# Interface mutations in a nanobody against a Ruania Asp23/Gls24 protein

The starting design was a 115-residue nanobody set against a helical face of its target, an Asp23/Gls24 family envelope stress response protein from Ruania. All structures and outcomes here were computed, and none was tested experimentally.

Target sequence: MAEVPGTTTIADRVIVRLAEQAAAEASRDGRTGDRPKTRAHADVAGQRARVQVETSTYWPEPVATAGARIAERVRHDLAVLAQVRADHVEVKVVTVLPPSAPIARSIR

Starting nanobody: QLQLVESGGGLVQAGGSMRLSCAASRNIDNYLMGWHRQAPGKQRELVAKILNDLTNYADSVKGRFTISRDNTKNTVYLQMNSLKVEDTAVYYCAAFDLYGDDDYWGQGTQVTVSS

The predicted pose of the binder on its target:
């Protein structure tokens, strides 16, 4: 008896990874190459999901504006790349990073 | 460990076309593959990504760029048409492991669009 294959859809793991990648892309704004820390969790049922994302954004963009952009990107990517409707996407901005300094190699 | 090698970059006139290739060192079926670019003084940004036959593009390149893959060659392509000076950047191939935690990046290839 062995194990029954865990056939919760491949979607649970994949959905989490797609959401993380989408959020990381959308949370980056500005000149720096700094990568915001991003984690996602998803409760997936069929072709629907509830998604929670924790990430960082860049000052001076308002947190509410960044959160909306991130949520929309997550929703869009899940729909297009995984055919999953994210009924709820909650975005928690856990850190607001400072804006980039001028390119240091050019400083005199 | 997955290695990615980009090729096909160079100098091109505005309005021209160019095709980038990204060769992977092993099978890419379980990876979200993508192209990102970084212009001087700017953040690395998404250009296009592909999972199986499904694609997603940055708004700035929709209708001009096409991402595709050839699984028999473990290679991803970026066809870039109607190039603009603002497309000038280093283009990076990326692979995001869908069943693990690792992300892999190539070393990049320079694309320069002259007016």

Residues are numbered sequentially along each chain, without an antibody numbering scheme. The nanobody's CDR3 loop lay along target R13, V14, R17, L18 and Q21. Its L32 in CDR1 and L51 in CDR2 both met target L18, while its K49, L54 and N56 in CDR2 gathered around target L81. Framework residues H36 and L46 rested against target E25.

## 1. L51G/D103Q

Nanobody L51 lay against target L18, and D103 in CDR3 formed a salt bridge with target R17. The variant was a far poorer predicted binder than the start and could not be placed reliably on the target. Losing both a hydrophobic contact and a charge pair may explain this, though their effects were not separated.

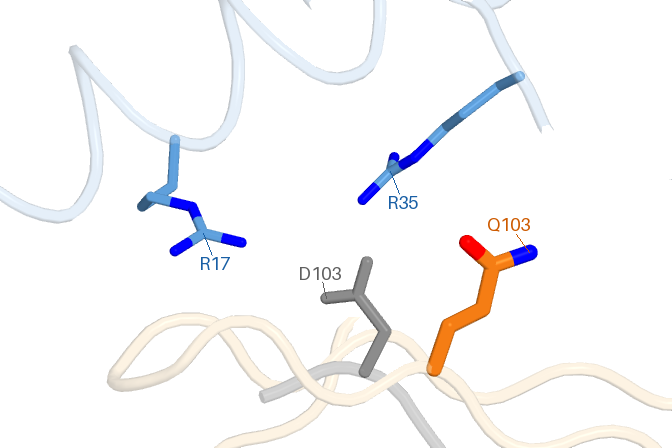
D103Q is shown near target R17 and R35, with the old side chain gray, the new one orange and target residues blue. These views use one predicted model apiece and draw its polar contacts as dashes; the description keeps to bonds found in a majority of the models.

## 2. Y99S/D102E

In CDR3, Y99 rested on target V14, and D102 only grazed target R17. The pair of mutations gave a better predicted binder, which became the working design. S99 made a backbone hydrogen bond to target R13, while E102 remained marginal. A smaller residue at 99 may have let the loop settle more comfortably, but neither mutation was tried alone.

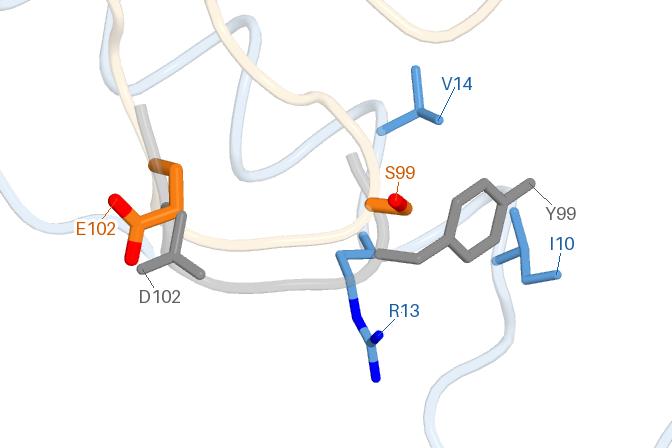
Y99S/D102E is shown with target I10, R13 and V14.

## 3. F96E/S99H

F96 in CDR3 leaned on target Q21, and S99 had its backbone hydrogen bond to target R13. This variant was a far poorer predicted binder than the working design. No dependable binding geometry emerged. A partly buried charge at 96 or a poorly fitting histidine at 99 could have been responsible.

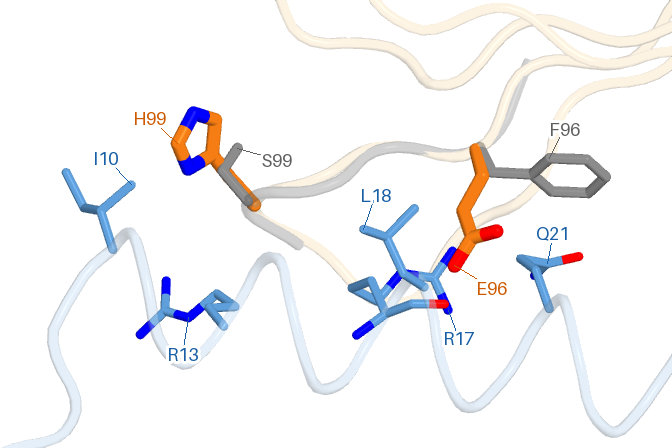
F96E/S99H is overlaid on the working design's pose, with target R13, R17, L18 and Q21.

## 4. F96Y

This mutation added a hydroxyl to the nanobody ring that contacted target Q21. The result was a poorer predicted binder. Y96 still met target Q21, and nanobody D103 gained a salt bridge with target R35, but nanobody L32 lost target L18. Accommodating the hydroxyl may have disturbed the neighbouring hydrophobic packing.

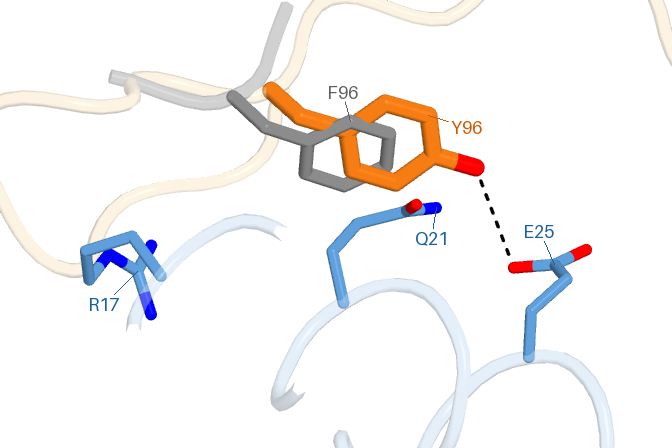
F96Y is shown with target R17, Q21 and E25.

## 5. N56H/L98Y

Nanobody N56 hydrogen-bonded to target D77 and touched target L81, while L98 in CDR3 covered target V14 and L18. With both replaced, the nanobody was a far poorer predicted binder. Its placement became uncertain, perhaps because one or both rings were too bulky to fit against the helices.

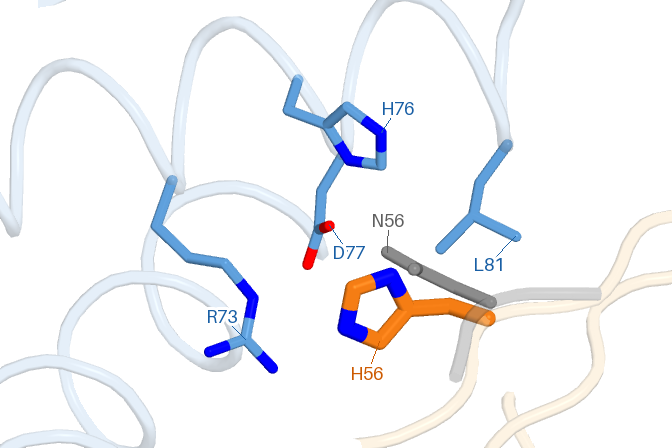
N56H is shown with target R73, H76, D77 and L81.

## 6. G100Q/D103E

Both original CDR3 residues held target R17, G100 through a backbone hydrogen bond and D103 through a salt bridge. A far poorer predicted binder resulted. The nanobody shifted, Q100 found no stable contact, and E103 paired with target R35 instead. Nanobody D97 also lost its bond to target R17, and L32 came away from target L18. Keeping the charge at 103 was apparently not enough to hold the arginine in this combination.

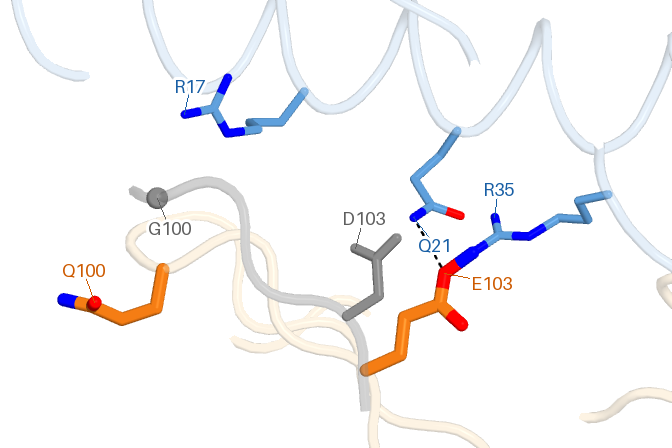
G100Q/D103E is shown with target R17, Q21 and R35.

## 7. D103S

Here the aspartate paired with target R17 was changed alone. The variant was a poorer predicted binder. S103 made no lasting contact, and nanobody L32, H36 and D97 lost their contacts with target L18, E25 and R17, respectively. The salt bridge therefore seemed to steady the interface well beyond its own position.

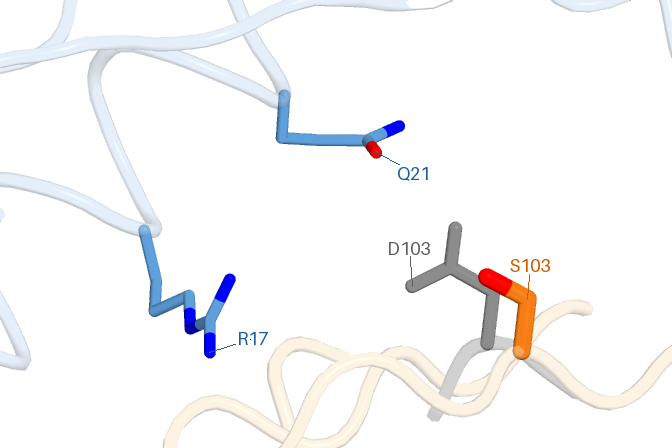
D103S is shown with target R17 and Q21.

## 8. L32F/F96Y

Nanobody L32 sat against target L18 and Q21, sharing the latter with F96. Enlarging both produced a far poorer predicted binder, with no trustworthy pose. F96Y alone had cost less, which suggests that phenylalanine at 32 added crowding around the same target helix.

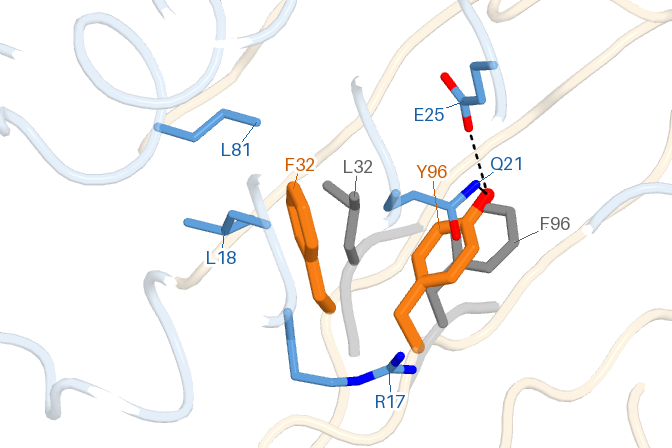
L32F/F96Y is shown with target R17, L18, Q21, E25 and L81.

## 9. K49H

Nanobody K49 formed salt bridges with target E25 and D77 and lay along target L81, close to the like charge of target R73. The histidine variant was a far poorer predicted binder and had no well-defined position on the target. Being shorter and mostly uncharged, histidine probably could not link the two acids.

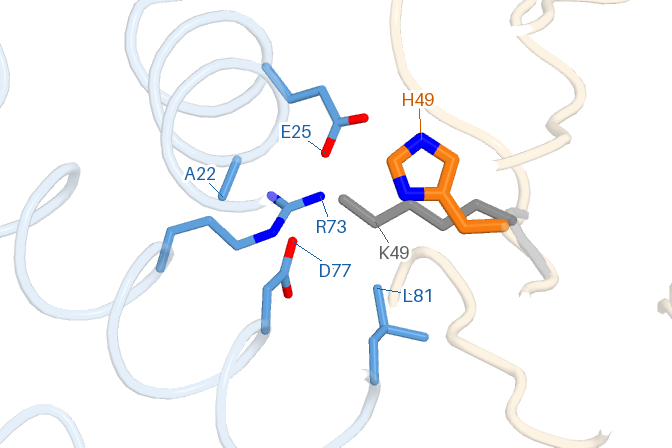
K49H is overlaid on the working design's pose, with target E25, R73, D77 and L81.

## 10. K49D

This mutation reversed the charge of the same lysine between target E25 and D77. It too gave a far poorer predicted binder that could not be placed with confidence. Repulsion from the acids likely outweighed any attraction to target R73. Both results at 49 pointed to a need for a long, positive side chain.

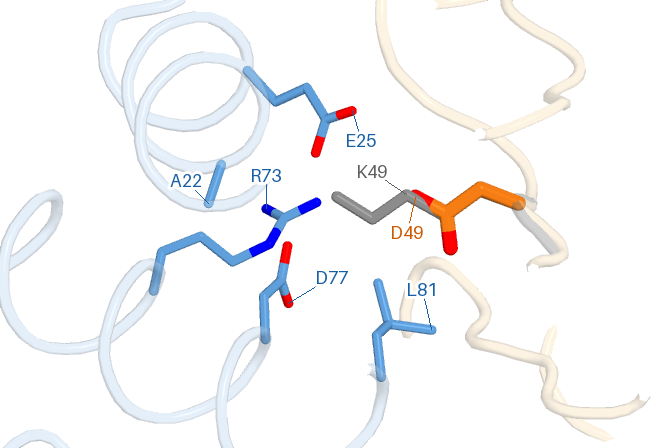
K49D is overlaid on the working design's pose, with target E25, R73, D77 and L81.

## 11. D97G

D97 in CDR3 engaged target R17 through a backbone hydrogen bond. Removing its side chain made the nanobody a far poorer predicted binder. G97 kept the bond, but the pose moved: framework H36 left target E25, and framework Q43 reached target G30. The local contact did not explain the loss, though glycine may have made the loop too flexible.

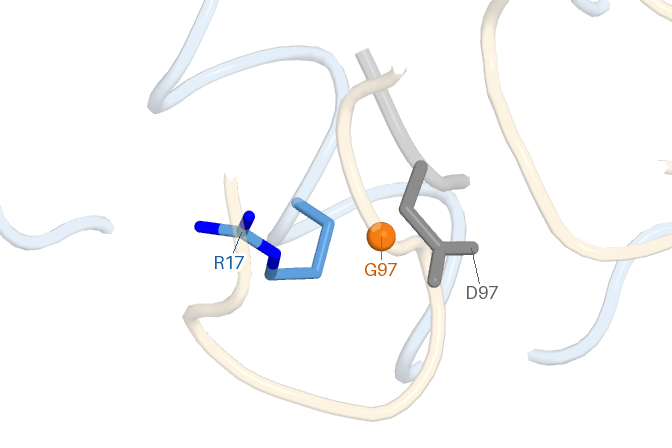
D97G is shown with target R17.

## 12. N56A

Nanobody N56 offered a hydrogen bond to target D77 and a contact with target L81. The alanine variant was a better predicted binder and became the working design, retaining Y99S/D102E. A56 still touched target L81, although the hydrogen bond disappeared, as did the contact of nanobody H36 with target E25. These losses do not account for the gain; a small nonpolar group may simply have suited the leucine surface better.

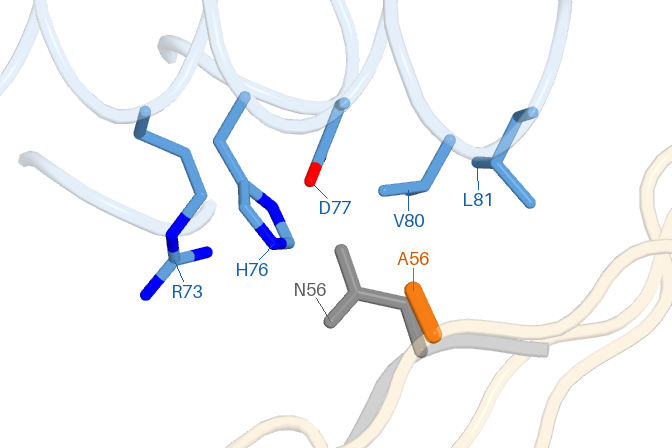
N56A is shown with target R73, H76, D77, V80 and L81.

## 13. L54I/D101G

Nanobody L54 rested on target L81 and Q83, while D101 by now only brushed target R17. Compared with the new working design, the variant was a poorer predicted binder. I54 met target V80 and L81. Nanobody L51 gained target L81 as A56 lost it, and L32 lost target L18. Either repacking around the isoleucine or a looser CDR3 could have been the cause.

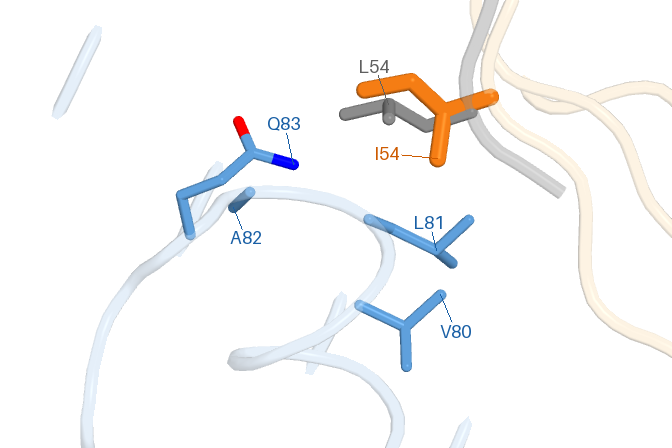
L54I is shown with target V80, L81, A82 and Q83.

## 14. F96M

The nanobody ring beside target Q21 was exchanged for a flexible nonpolar chain. The variant was about as good a predicted binder as the working design and was not kept. M96 preserved the contact, suggesting that the position did not need an aromatic ring.

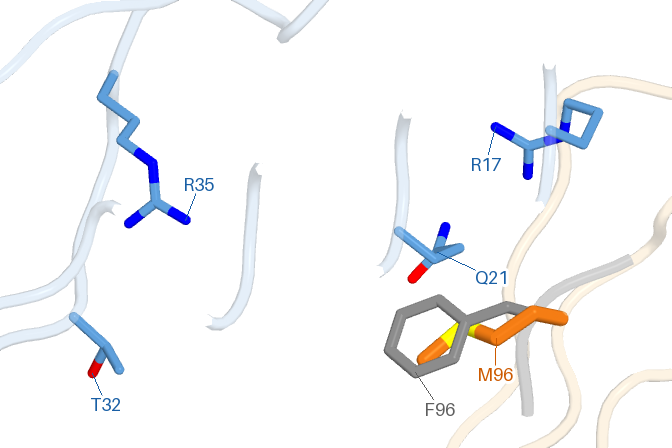
F96M is shown with target R17, Q21, T32 and R35.

## 15. D101S

Nanobody D101 made only glancing contact with target R17. Serine gave neither a better nor a poorer predicted binder, and the working design stood. S101 was equally peripheral, so the negative charge here probably contributed little.

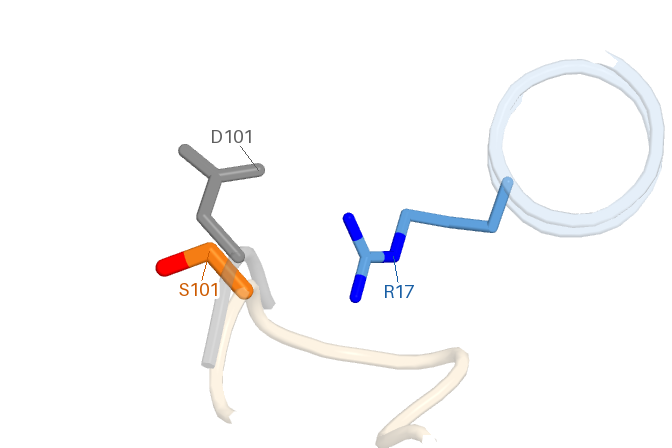
D101S is shown with target R17.

## 16. F96L/D97S

Nanobody F96 contacted target Q21, and D97 had a backbone hydrogen bond to target R17. The outcome was a comparable predicted binder, which was not carried forward. Both contacts survived. Set beside D97G, this suggested that having a side chain at 97 mattered more than having a charge.

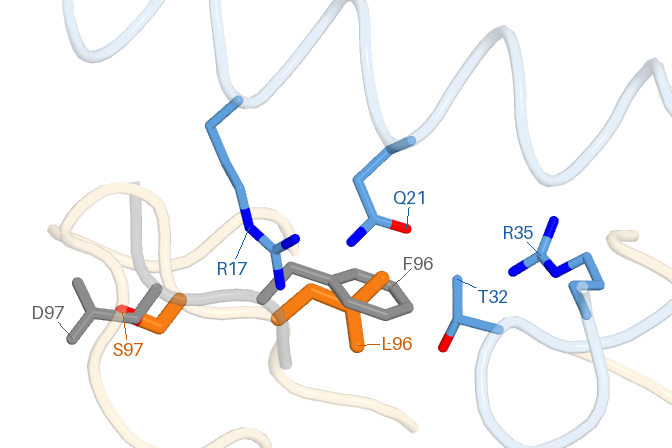
F96L/D97S is shown with target R17, Q21, T32 and R35.

## 17. L98F/S99G

In the working design, L98 lay on target V14, and S99 scarcely reached target R13. Changing both yielded a poorer predicted binder. F98 spread across target V14, R17 and L18, while G99 stayed marginal. The broader contact did not explain the decline, which might reflect an awkwardly fitting ring or extra loop flexibility.

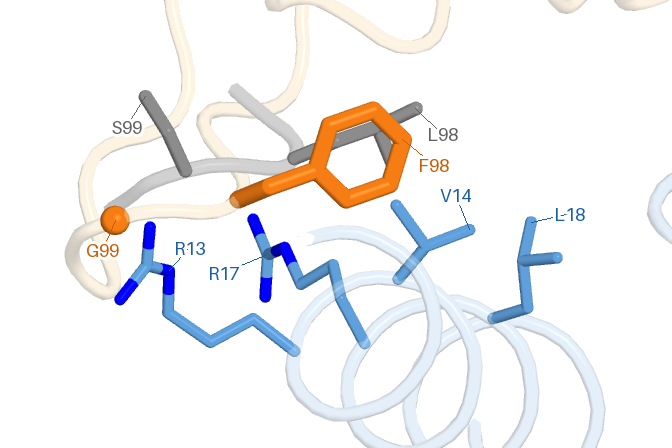
L98F/S99G is shown with target R13, V14, R17 and L18.

## 18. F96A/G100S

Nanobody F96 lay against target Q21, and G100 made a backbone hydrogen bond to target R17. This variant was a better predicted binder and became the working design. A96 and S100 kept those contacts. Nanobody E102 gained a backbone hydrogen bond to target R17 and D103 a hydrogen bond to target Q21, although D101 came near the like charge of target E20. Less bulk at 96, a firmer loop at 100, or both may have seated CDR3 more closely.

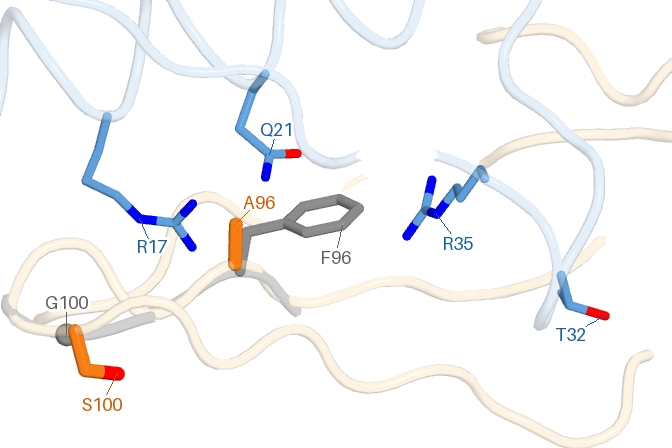
F96A/G100S is shown with target R17, Q21, T32 and R35.

## The final design and what the predictions favored

The best design carried N56A/F96A/Y99S/G100S/D102E. It was a far better predicted binder than the start, with a confidently modelled interface.

Final nanobody: QLQLVESGGGLVQAGGSMRLSCAASRNIDNYLMGWHRQAPGKQRELVAKILNDLTAYADSVKGRFTISRDNTKNTVYLQMNSLKVEDTAVYYCAAADLSSDEDYWGQGTQVTVSS

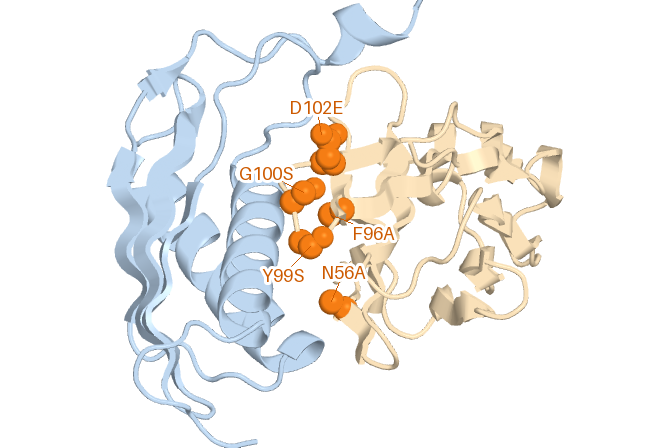
The final complex is shown with the target pale blue, the nanobody pale orange and side chains that differ from the start as orange spheres.

The predictions favored two charged anchors on the nanobody: a lysine at 49 between target E25 and D77, and an aspartate at 103 meeting target R17 and Q21. Backbone hydrogen bonds from nanobody positions 97, 100 and 102 further secured target R17. Nanobody leucines 32, 51, 54 and 98 covered the hydrophobic surface of target V14, L18 and L81. Every variant that replaced one was a poorer predicted binder, though each also carried a second mutation.

Around these positions, the predictions favored small side chains: alanine at 56 and, as parts of paired mutations, alanine at 96 and serine at 99 and 100. Methionine or leucine was tolerated at 96, as was serine at 97 or 101. The predictions argued against altering either anchor, placing glycine at 97 or placing tyrosine at 96. Less directly, they also disfavored a negative charge at 96 and rings at 32, 56 or 98.